Scientist: The target is a nucleotidyltransferase family protein from Alphaproteobacteria: MSGRAQDQHYRPEFVAALQLFARVSEAMHARGLQRPILVGGAAAELWSNSAVTTGDFDVCTTRQPELEEELQKLGFIRPSGAGAMLKGWVHPQLRLGFEVVAEVPMDGSIAPDRLRLVRPIGETGLFRVICVEDLIADRMGQYASGTAPDRREQARLLLSLHPDADLAYLERRTREESMGDYGVSDITD

The starting design is a 64-residue minibinder: MSLLELKNTISPDELAEKIQKFLDEYEESGSKPGFVVFTEEQLRVIEENPSKFSELIERLNRFR

Folding the sequences together gives this model.
Amino acid sequence: MSGRAQDQHYRPEFVAALQLFARVSEAMHARGLQRPILVGGAAAELWSNSAVTTGDFDVCTTRQPELEEELQKLGFIRPSGAGAMLKGWVHPQLRLGFEVVAEVPMDGSIAPDRLRLVRPIGETGLFRVICVEDLIADRMGQYASGTAPDRREQARLLLSLHPDADLAYLERRTREESMGDYGVSDITD
Amino acid sequence: MSLLELKNTISPDELAEKIQKFLDEYEESGSKPGFVVFTEEQLRVIEENPSKFSELIERLNRFR
Repeated sequence: MSGRAQDQHYRPEFVAALQLFARVSEAMHARGLQRPILVGGAAAELWSNSAVTTGDFDVCTTRQPELEEELQKLGFIRPSGAGAMLKGWVHPQLRLGFEVVAEVPMDGSIAPDRLRLVRPIGETGLFRVICVEDLIADRMGQYASGTAPDRREQARLLLSLHPDADLAYLERRTREESMGDYGVSDITD
Repeated sequence: MSLLELKNTISPDELAEKIQKFLDEYEESGSKPGFVVFTEEQLRVIEENPSKFSELIERLNRFR
């Protein structure tokens, strides 16, 4: 079954959105600012080749006003008025949007050297993303909270697609994010 | 293959070989959309070795 997800193609609109995000990120970097960090469901889609899909793009940055300036330059708009149903900054053609959700990922529990840089094919810009191990731990933490029952299956899929994951690190992070309730054996079963 | 992970590779020669292999396979597969994932250390290796990487990076940029 792991081969089926590896045969999966990214959604074209997901790739297009991250190509634009790479331009936003590179514009921030060119201004001497840190690259923003992709987290949440969009990170899950990235690490799963769109086998897990997202409706929006959750981002961490300490420079929210500057990130929003760069999004606006690329045509993203913030819906307004009584009929606004979408949150964050939405691209009218892609119908996907970016939302700054925090300054740092996972309450600052991620060491900077665990973050990864991502270059979309065809772009010169880079953005940051949480590593697959921290993403899996985040999924298990949400599962443990009782508010997101599908997150354990997402964690299972992600781990199956990345058999070379750092299991010692994943075990620790999963325990930390789930208040001690879960470890790697609870993903693999 | 739509996602290239370079893992912990830091040798410039080995890193260049992995990127080249990915690009060759990507071009054979009909140029599907994709991403390359690397560490900050790998980025430094690439930036410090332009004679080895500049053409590979230009190939990545051509698949818009």

Where does it sit?

Colleague: Its second strand pairs with the target's strand from Leu117 to Ile121, while its N-terminal stretch runs past the target's Tyr10, Trp47 and Asp164. The structures here are computed rather than measured, as is every verdict on whether a swap helps binding, hurts it or leaves it alone.

Scientist: The first step makes Phe38Tyr and Ile57Phe in the binder. What do the old residues touch?

Colleague: Phe38 pairs its backbone with the target's Leu117 and rests against Arg119 and Leu126, while Ile57 only grazes Arg119. The result is a predicted loss. Tyr38 adds packing on Leu117 and Phe57 leans on Arg119, but the binder's Ser2, Glu5 and Tyr26 each lose a contact. The extra bulk may disturb the fit elsewhere. The starting design remains the parent sequence, the best so far, on which each step builds.

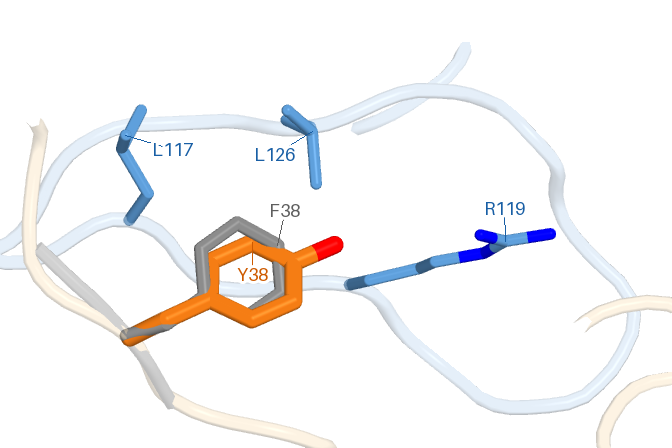
Phe38Tyr, with the old side chain in gray, the new one in orange, and the target's Leu117, Arg119 and Leu126 in blue. Throughout, dashed lines are the polar contacts of just the one model drawn; the discussion ignores those that don't recur across predictions.

Scientist: What about Leu3Met, in the binder's first strand?

Colleague: Leu3 lies against the target's Trp47. The swap scores level with the parent sequence and is not kept. Methionine reaches the target's Leu46 as well, but the binder's Glu5 loses its hydrogen bond to the target's His162 and its Val37 leaves Trp47, perhaps an even trade.

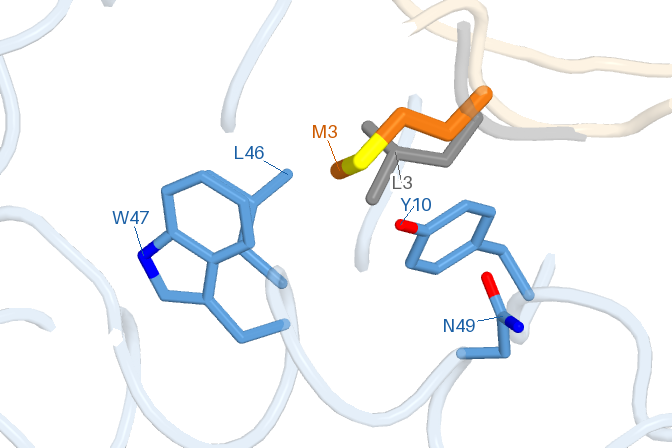
Leu3Met beside the target's Tyr10, Leu46, Trp47 and Asn49.

Scientist: And Ser2His with Phe22Tyr?

Colleague: Ser2 touches the target's Tyr10, and Phe22, in the binder's first helix, touches the target's Ile121. Predicted binding is essentially unchanged, so neither carries forward. His2 only brushes Tyr10 and Tyr22 has no lasting target contact, though new contacts from the binder's Met1, Leu3 and Leu60 may compensate.

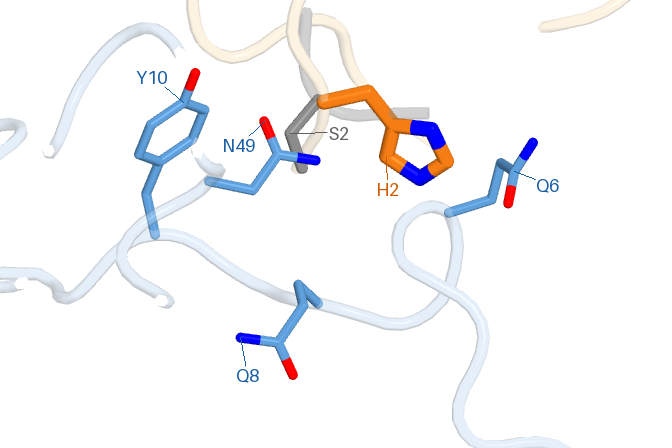
Ser2His near the target's Gln6, Gln8, Tyr10 and Asn49.

Scientist: What happens with Phe35Tyr, in the second strand?

Colleague: Phe35 fills a hydrophobic pocket formed by the target's Tyr10, Phe14, Val15, Leu18, Leu46, Val118 and Pro120. The prediction is about the same, and Phe35 stays. Tyrosine keeps most of that packing but loses Phe14 and Val15. The pocket seems to tolerate a hydroxyl without rewarding it.

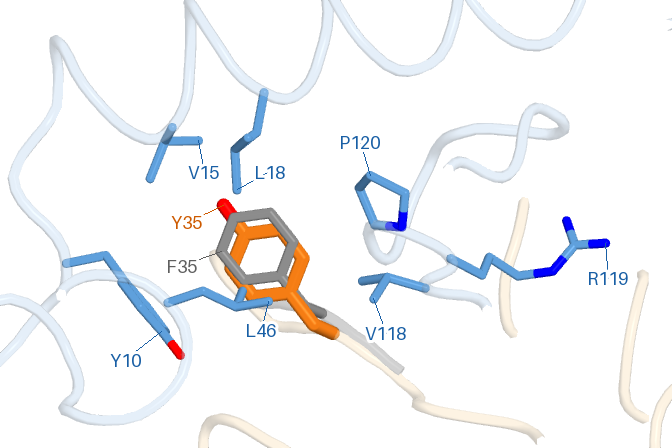
Phe35Tyr among the target's Tyr10, Val15, Leu18, Leu46, Val118 and Pro120.

Scientist: Suppose we make Lys7Arg and Ile57Asp.

Colleague: Lys7, in a loop, forms a salt bridge with the target's Asp164, and Ile57, in the third helix, just brushes the target's Arg119. The pair is predicted to boost binding, and both enter the parent sequence. Arg7 bridges to the target's Glu133 as well as Asp164, and hydrogen-bonds to Asp164's backbone. Asp57 gains a salt bridge and a backbone hydrogen bond with Arg119. Matching opposite charges probably helps, though the credit cannot be divided between the swaps.

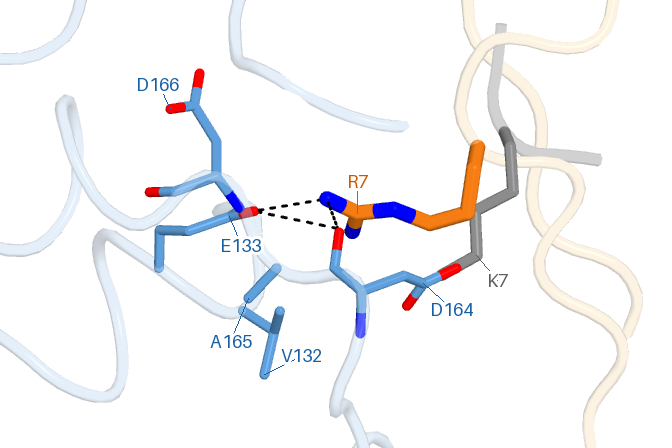
Lys7Arg with the target's Val132, Glu133, Asp164 and Asp166.

Scientist: How do Pro33Leu, Phe38Asp and Leu60Gln fare together?

Colleague: Pro33 grazes the target's Val15, and Phe38 pairs with Leu117 and packs on Leu126. Leu60 rests on the target's Arg119, with a backbone hydrogen bond to Gly122. The trio brings a large predicted loss and is dropped. On the target, Leu33 reaches Pro12 and Val15, Gln60 adds Ile121, and Asp38 bridges to Arg119 but abandons Leu126. The binder's Arg7 and Asp57 each lose a hydrogen bond. Putting a charge beside target leucines may cost more than the bridge returns, but any of the swaps could contribute.

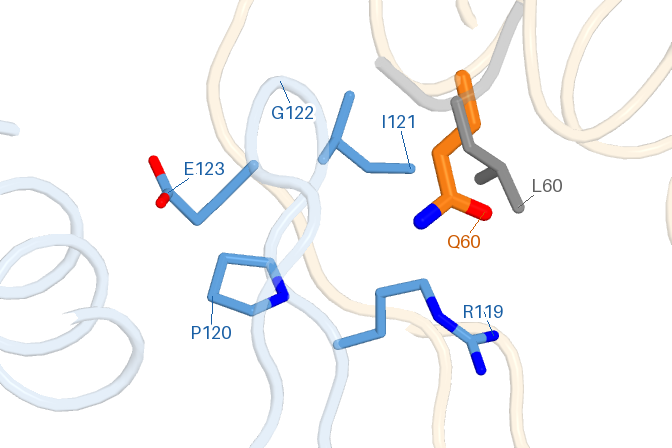
Leu60Gln alongside the target's Arg119, Pro120, Ile121 and Gly122.

Scientist: And Leu60Lys alone?

Colleague: This replaces the leucine lying on the target's Arg119 and backbone-bonded to Gly122. It scores below the parent sequence, so leucine stays. Lysine keeps both contacts but places a positive charge near Arg119, and the binder's Asp57 loses its backbone hydrogen bond there. Repulsion is the likely cause.

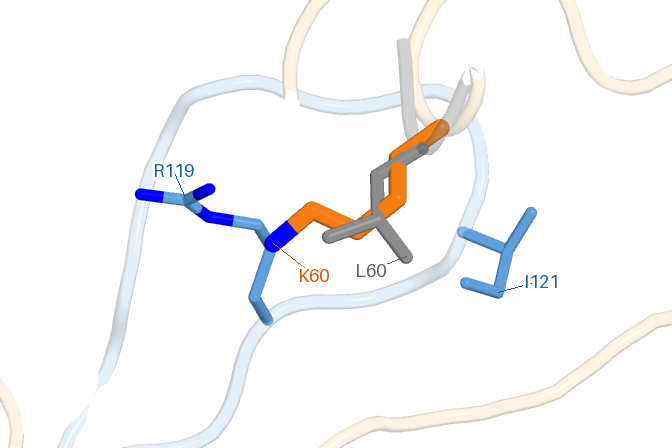
Leu60Lys next to the target's Arg119 and Ile121.

Scientist: What about Phe22Ile with Pro33Asn?

Colleague: Phe22 sits against the target's Ile121, and Pro33 hardly reaches Val15. The combination is predicted to diminish binding and is set aside. Asn33 settles on Val15, but Ile22 makes no stable target contact, and the binder's Arg7, Val37 and Asp57 each lose an interaction. Such scattered effects suggest a subtle change in how the binder sits.

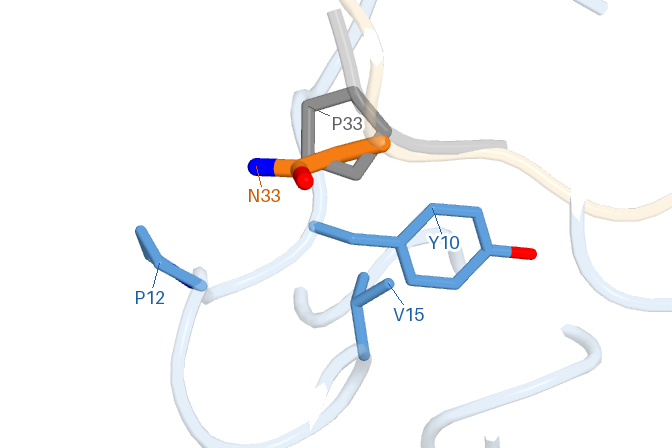
Pro33Asn near the target's Tyr10, Pro12 and Val15.

Scientist: Now take Leu3Met, Lys32Thr and Gly34Val.

Colleague: In this parent sequence, Leu3 touches the target's Tyr10, Leu46 and Trp47. Lys32 has no regular partner, and Gly34 hydrogen-bonds to the target's Ile121 through the backbone. A predicted loss follows, and none is kept. Met3 gives up Tyr10, Thr32 remains unengaged, and Val34 keeps the bond while adding Tyr10 and Val15. The binder's Phe22 slips off Ile121. Since Leu3Met is neutral in the starting design, suspicion leans toward the loop, where branched valine may not suit glycine's backbone shape.

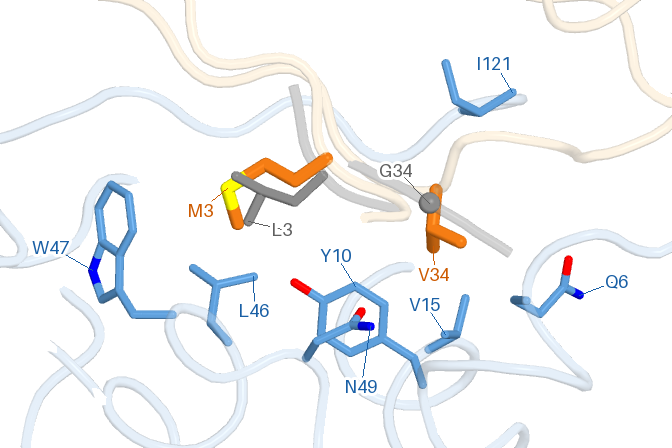
Leu3Met and Gly34Val with the target's Tyr10, Val15, Leu46, Trp47 and Ile121.

Scientist: What do Arg7Leu, Asp57Asn and Leu60Phe do?

Colleague: Arg7 bridges to the target's Glu133 and Asp164, Asp57 bridges to Arg119, and Leu60 contacts Arg119 and Gly122. The variant scores below the parent sequence, which stands. The binder shifts on the target: Leu7 meets Arg116, Asn57 holds Arg119 by a hydrogen bond only, and Phe60 covers Arg119, Pro120 and Ile121 but loses the Gly122 bond. The new packing probably cannot replace the missing salt bridges and backbone bond.

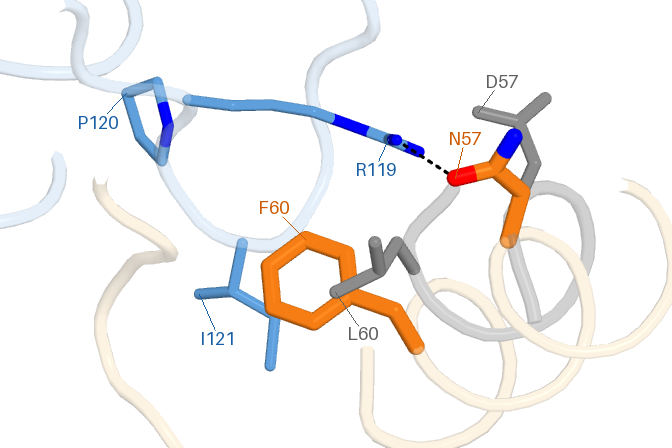
Leu60Phe and Asp57Asn by the target's Arg119, Pro120 and Ile121.

Scientist: How about Tyr26Trp, in the first helix?

Colleague: Tyr26 leans on the target's Ile121. The swap makes no real difference to predicted binding, and tyrosine stays. Tryptophan makes the same contact, so the larger ring apparently adds nothing.

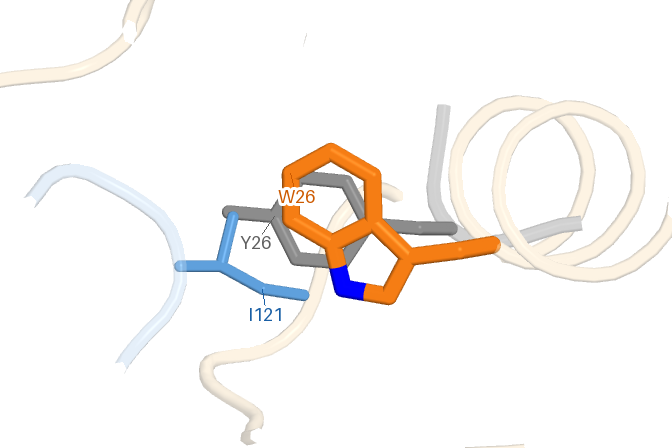
Tyr26Trp beside the target's Ile121.

Scientist: And Phe22Val with Leu60Tyr?

Colleague: Phe22 contacts the target's Ile121, and Leu60 contacts Arg119 and Gly122. Together the swaps give a predicted loss and are discarded. Val22 has no consistent target partner. Tyr60 packs on Ile121 and hydrogen-bonds to its backbone, but leaves Arg119 and Gly122. As with Phe60, a ring here coincides with losing the Gly122 bond, though either swap could be responsible for the drop.

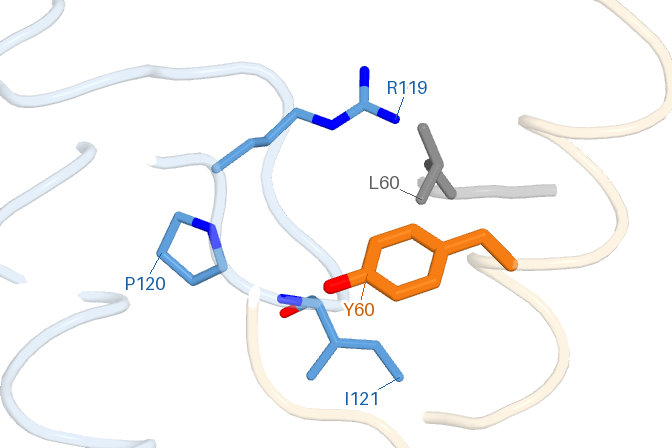
Leu60Tyr against the target's Arg119, Pro120 and Ile121.

Scientist: What comes of Phe22Leu and Leu43Val?

Colleague: Phe22 rests on the target's Ile121, while Leu43, in the binder's second helix, covers the target's Leu117 and Leu126. They are predicted to diminish binding, so the parent sequence holds. Val43 keeps both partners, but Leu22 no longer holds Ile121. Both side chains shrink, which may loosen packing at the interface or within the binder.

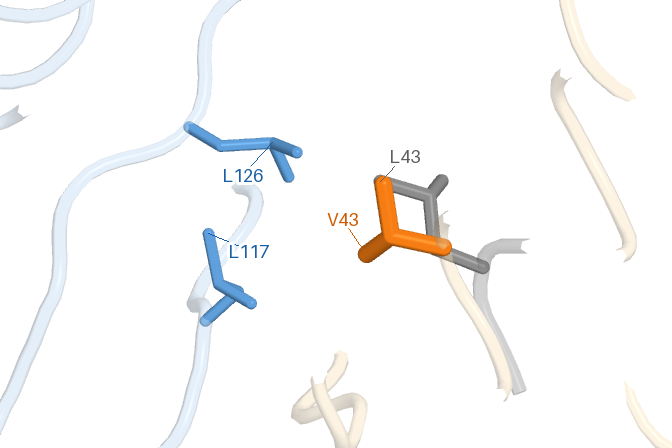
Leu43Val facing the target's Leu117 and Leu126.

Scientist: Consider Ser2Asn, Phe38Ile and Leu60Met.

Colleague: On the target, Ser2 touches Tyr10, Phe38 engages Leu117's backbone and Leu126, and Leu60 meets Arg119 and Gly122. This is a predicted gain, and all three join the parent sequence. Asn2 adds a hydrogen bond to the target's His9. Ile38 keeps the strand pairing and packs on Leu117 instead of Leu126. Met60 retains leucine's contacts and extends to Ile121, as the binder's Phe22 eases away from it. Isoleucine suits a strand, and flexible methionine can spread along a surface without adding charge. Both may help, but no swap is isolated.

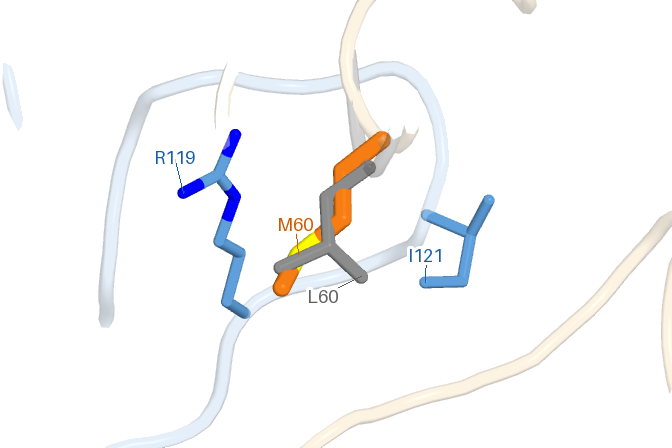
Leu60Met with the target's Arg119 and Ile121.

Scientist: What about Leu3Ile, Phe35Ala and Leu43Glu?

Colleague: Leu3 touches the target's Tyr10, Leu46 and Trp47, Phe35 occupies the hydrophobic pocket, and Leu43 covers the target's Leu117 and Leu126. The set scores below the parent sequence and is not adopted. Ile3 loses Leu46, Ala35 merely skims the target's strand, and Glu43 keeps its partners but sets a charge against them. The emptied pocket is a plausible cause, although the other swaps may share the blame.

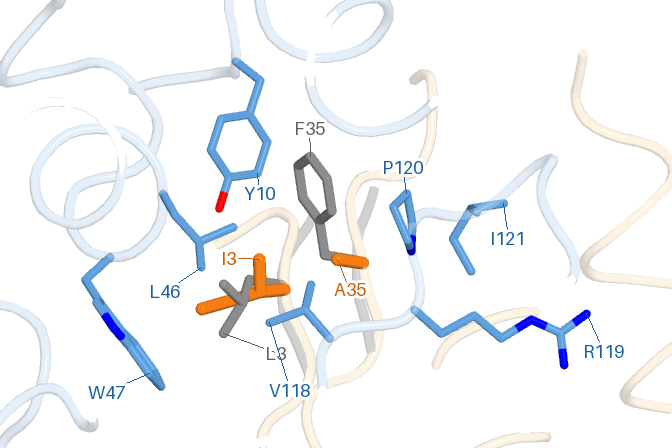
Phe35Ala and Leu3Ile with the target's Tyr10, Leu46, Trp47, Val118 and Pro120.

Scientist: And Phe22Val by itself?

Colleague: Phe22 now only grazes the target's Ile121. The predicted loss is large, and phenylalanine stays. Val22 has no dependable target contact, yet that explains little, since Tyr22 also lacks one in a step that comes out even. Every variant with a nonaromatic residue here scores below its parent sequence, so the ring may support the binder's own fold.

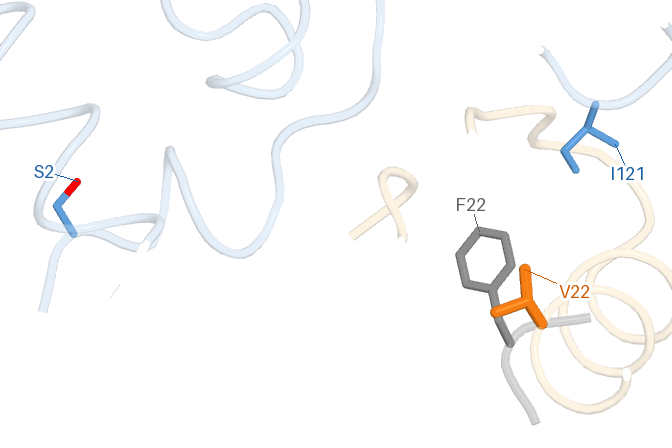
Phe22Val shown with the target's Ser2 and Ile121.

Scientist: What does Pro33Gly do?

Colleague: Pro33, in the loop before the second strand, makes only glancing contact with the target's Val15. The swap is predicted to boost binding and is kept. Gly33 just brushes the target's Tyr10 and Val15, so contacts do not account for the gain. A freer backbone may let the neighboring strand settle.

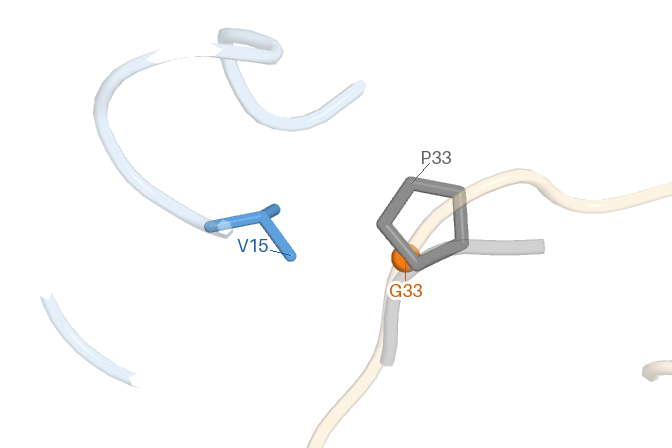
Pro33Gly near the target's Val15.

Scientist: Which design comes out best overall?

Colleague: The one carrying Ser2Asn, Lys7Arg, Pro33Gly, Phe38Ile, Ile57Asp and Leu60Met. It scores far above the start, with a confidently predicted interface, and reads: MNLLELRNTISPDELAEKIQKFLDEYEESGSKGGFVVITEEQLRVIEENPSKFSELDERMNRFR

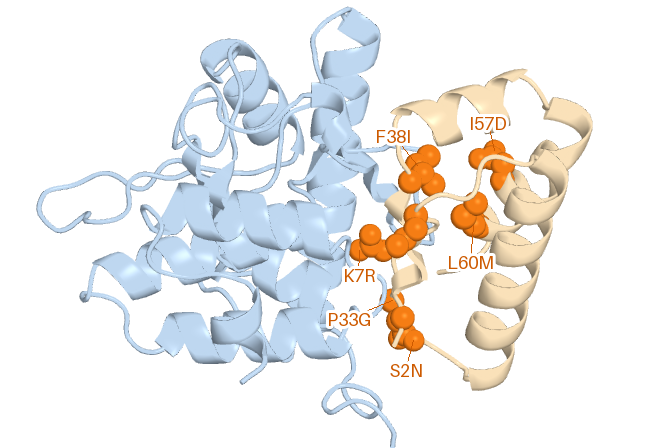
The final complex, with the target in pale blue, the binder in pale orange, and side chains that differ from the start as orange spheres.

Scientist: So what does this target want from a binder?

Colleague: The predictions favor a strand, at binder positions 34 to 38, paired with the target's Leu117, Arg119 and Ile121, with an aromatic ring at 35 filling the pocket. Around it they favor hydrophobic side chains: position 3 against the target's Leu46 and Trp47, 38 and 43 on Leu117, and 26 and 60 on Ile121. They also favor complementary charges, with arginine at 7 facing the target's Glu133 and Asp164, and aspartate at 57 facing Arg119. Glycine at 33 and an aromatic ring at 22 are preferred, probably for the binder's own shape.

The clearest things to avoid, judging by single-swap predictions, are a small side chain at 22 and a positive charge at 60. Combined swaps also argue, less firmly, against acids at 38 or 43, valine at 34, alanine at 35 and rings at 60.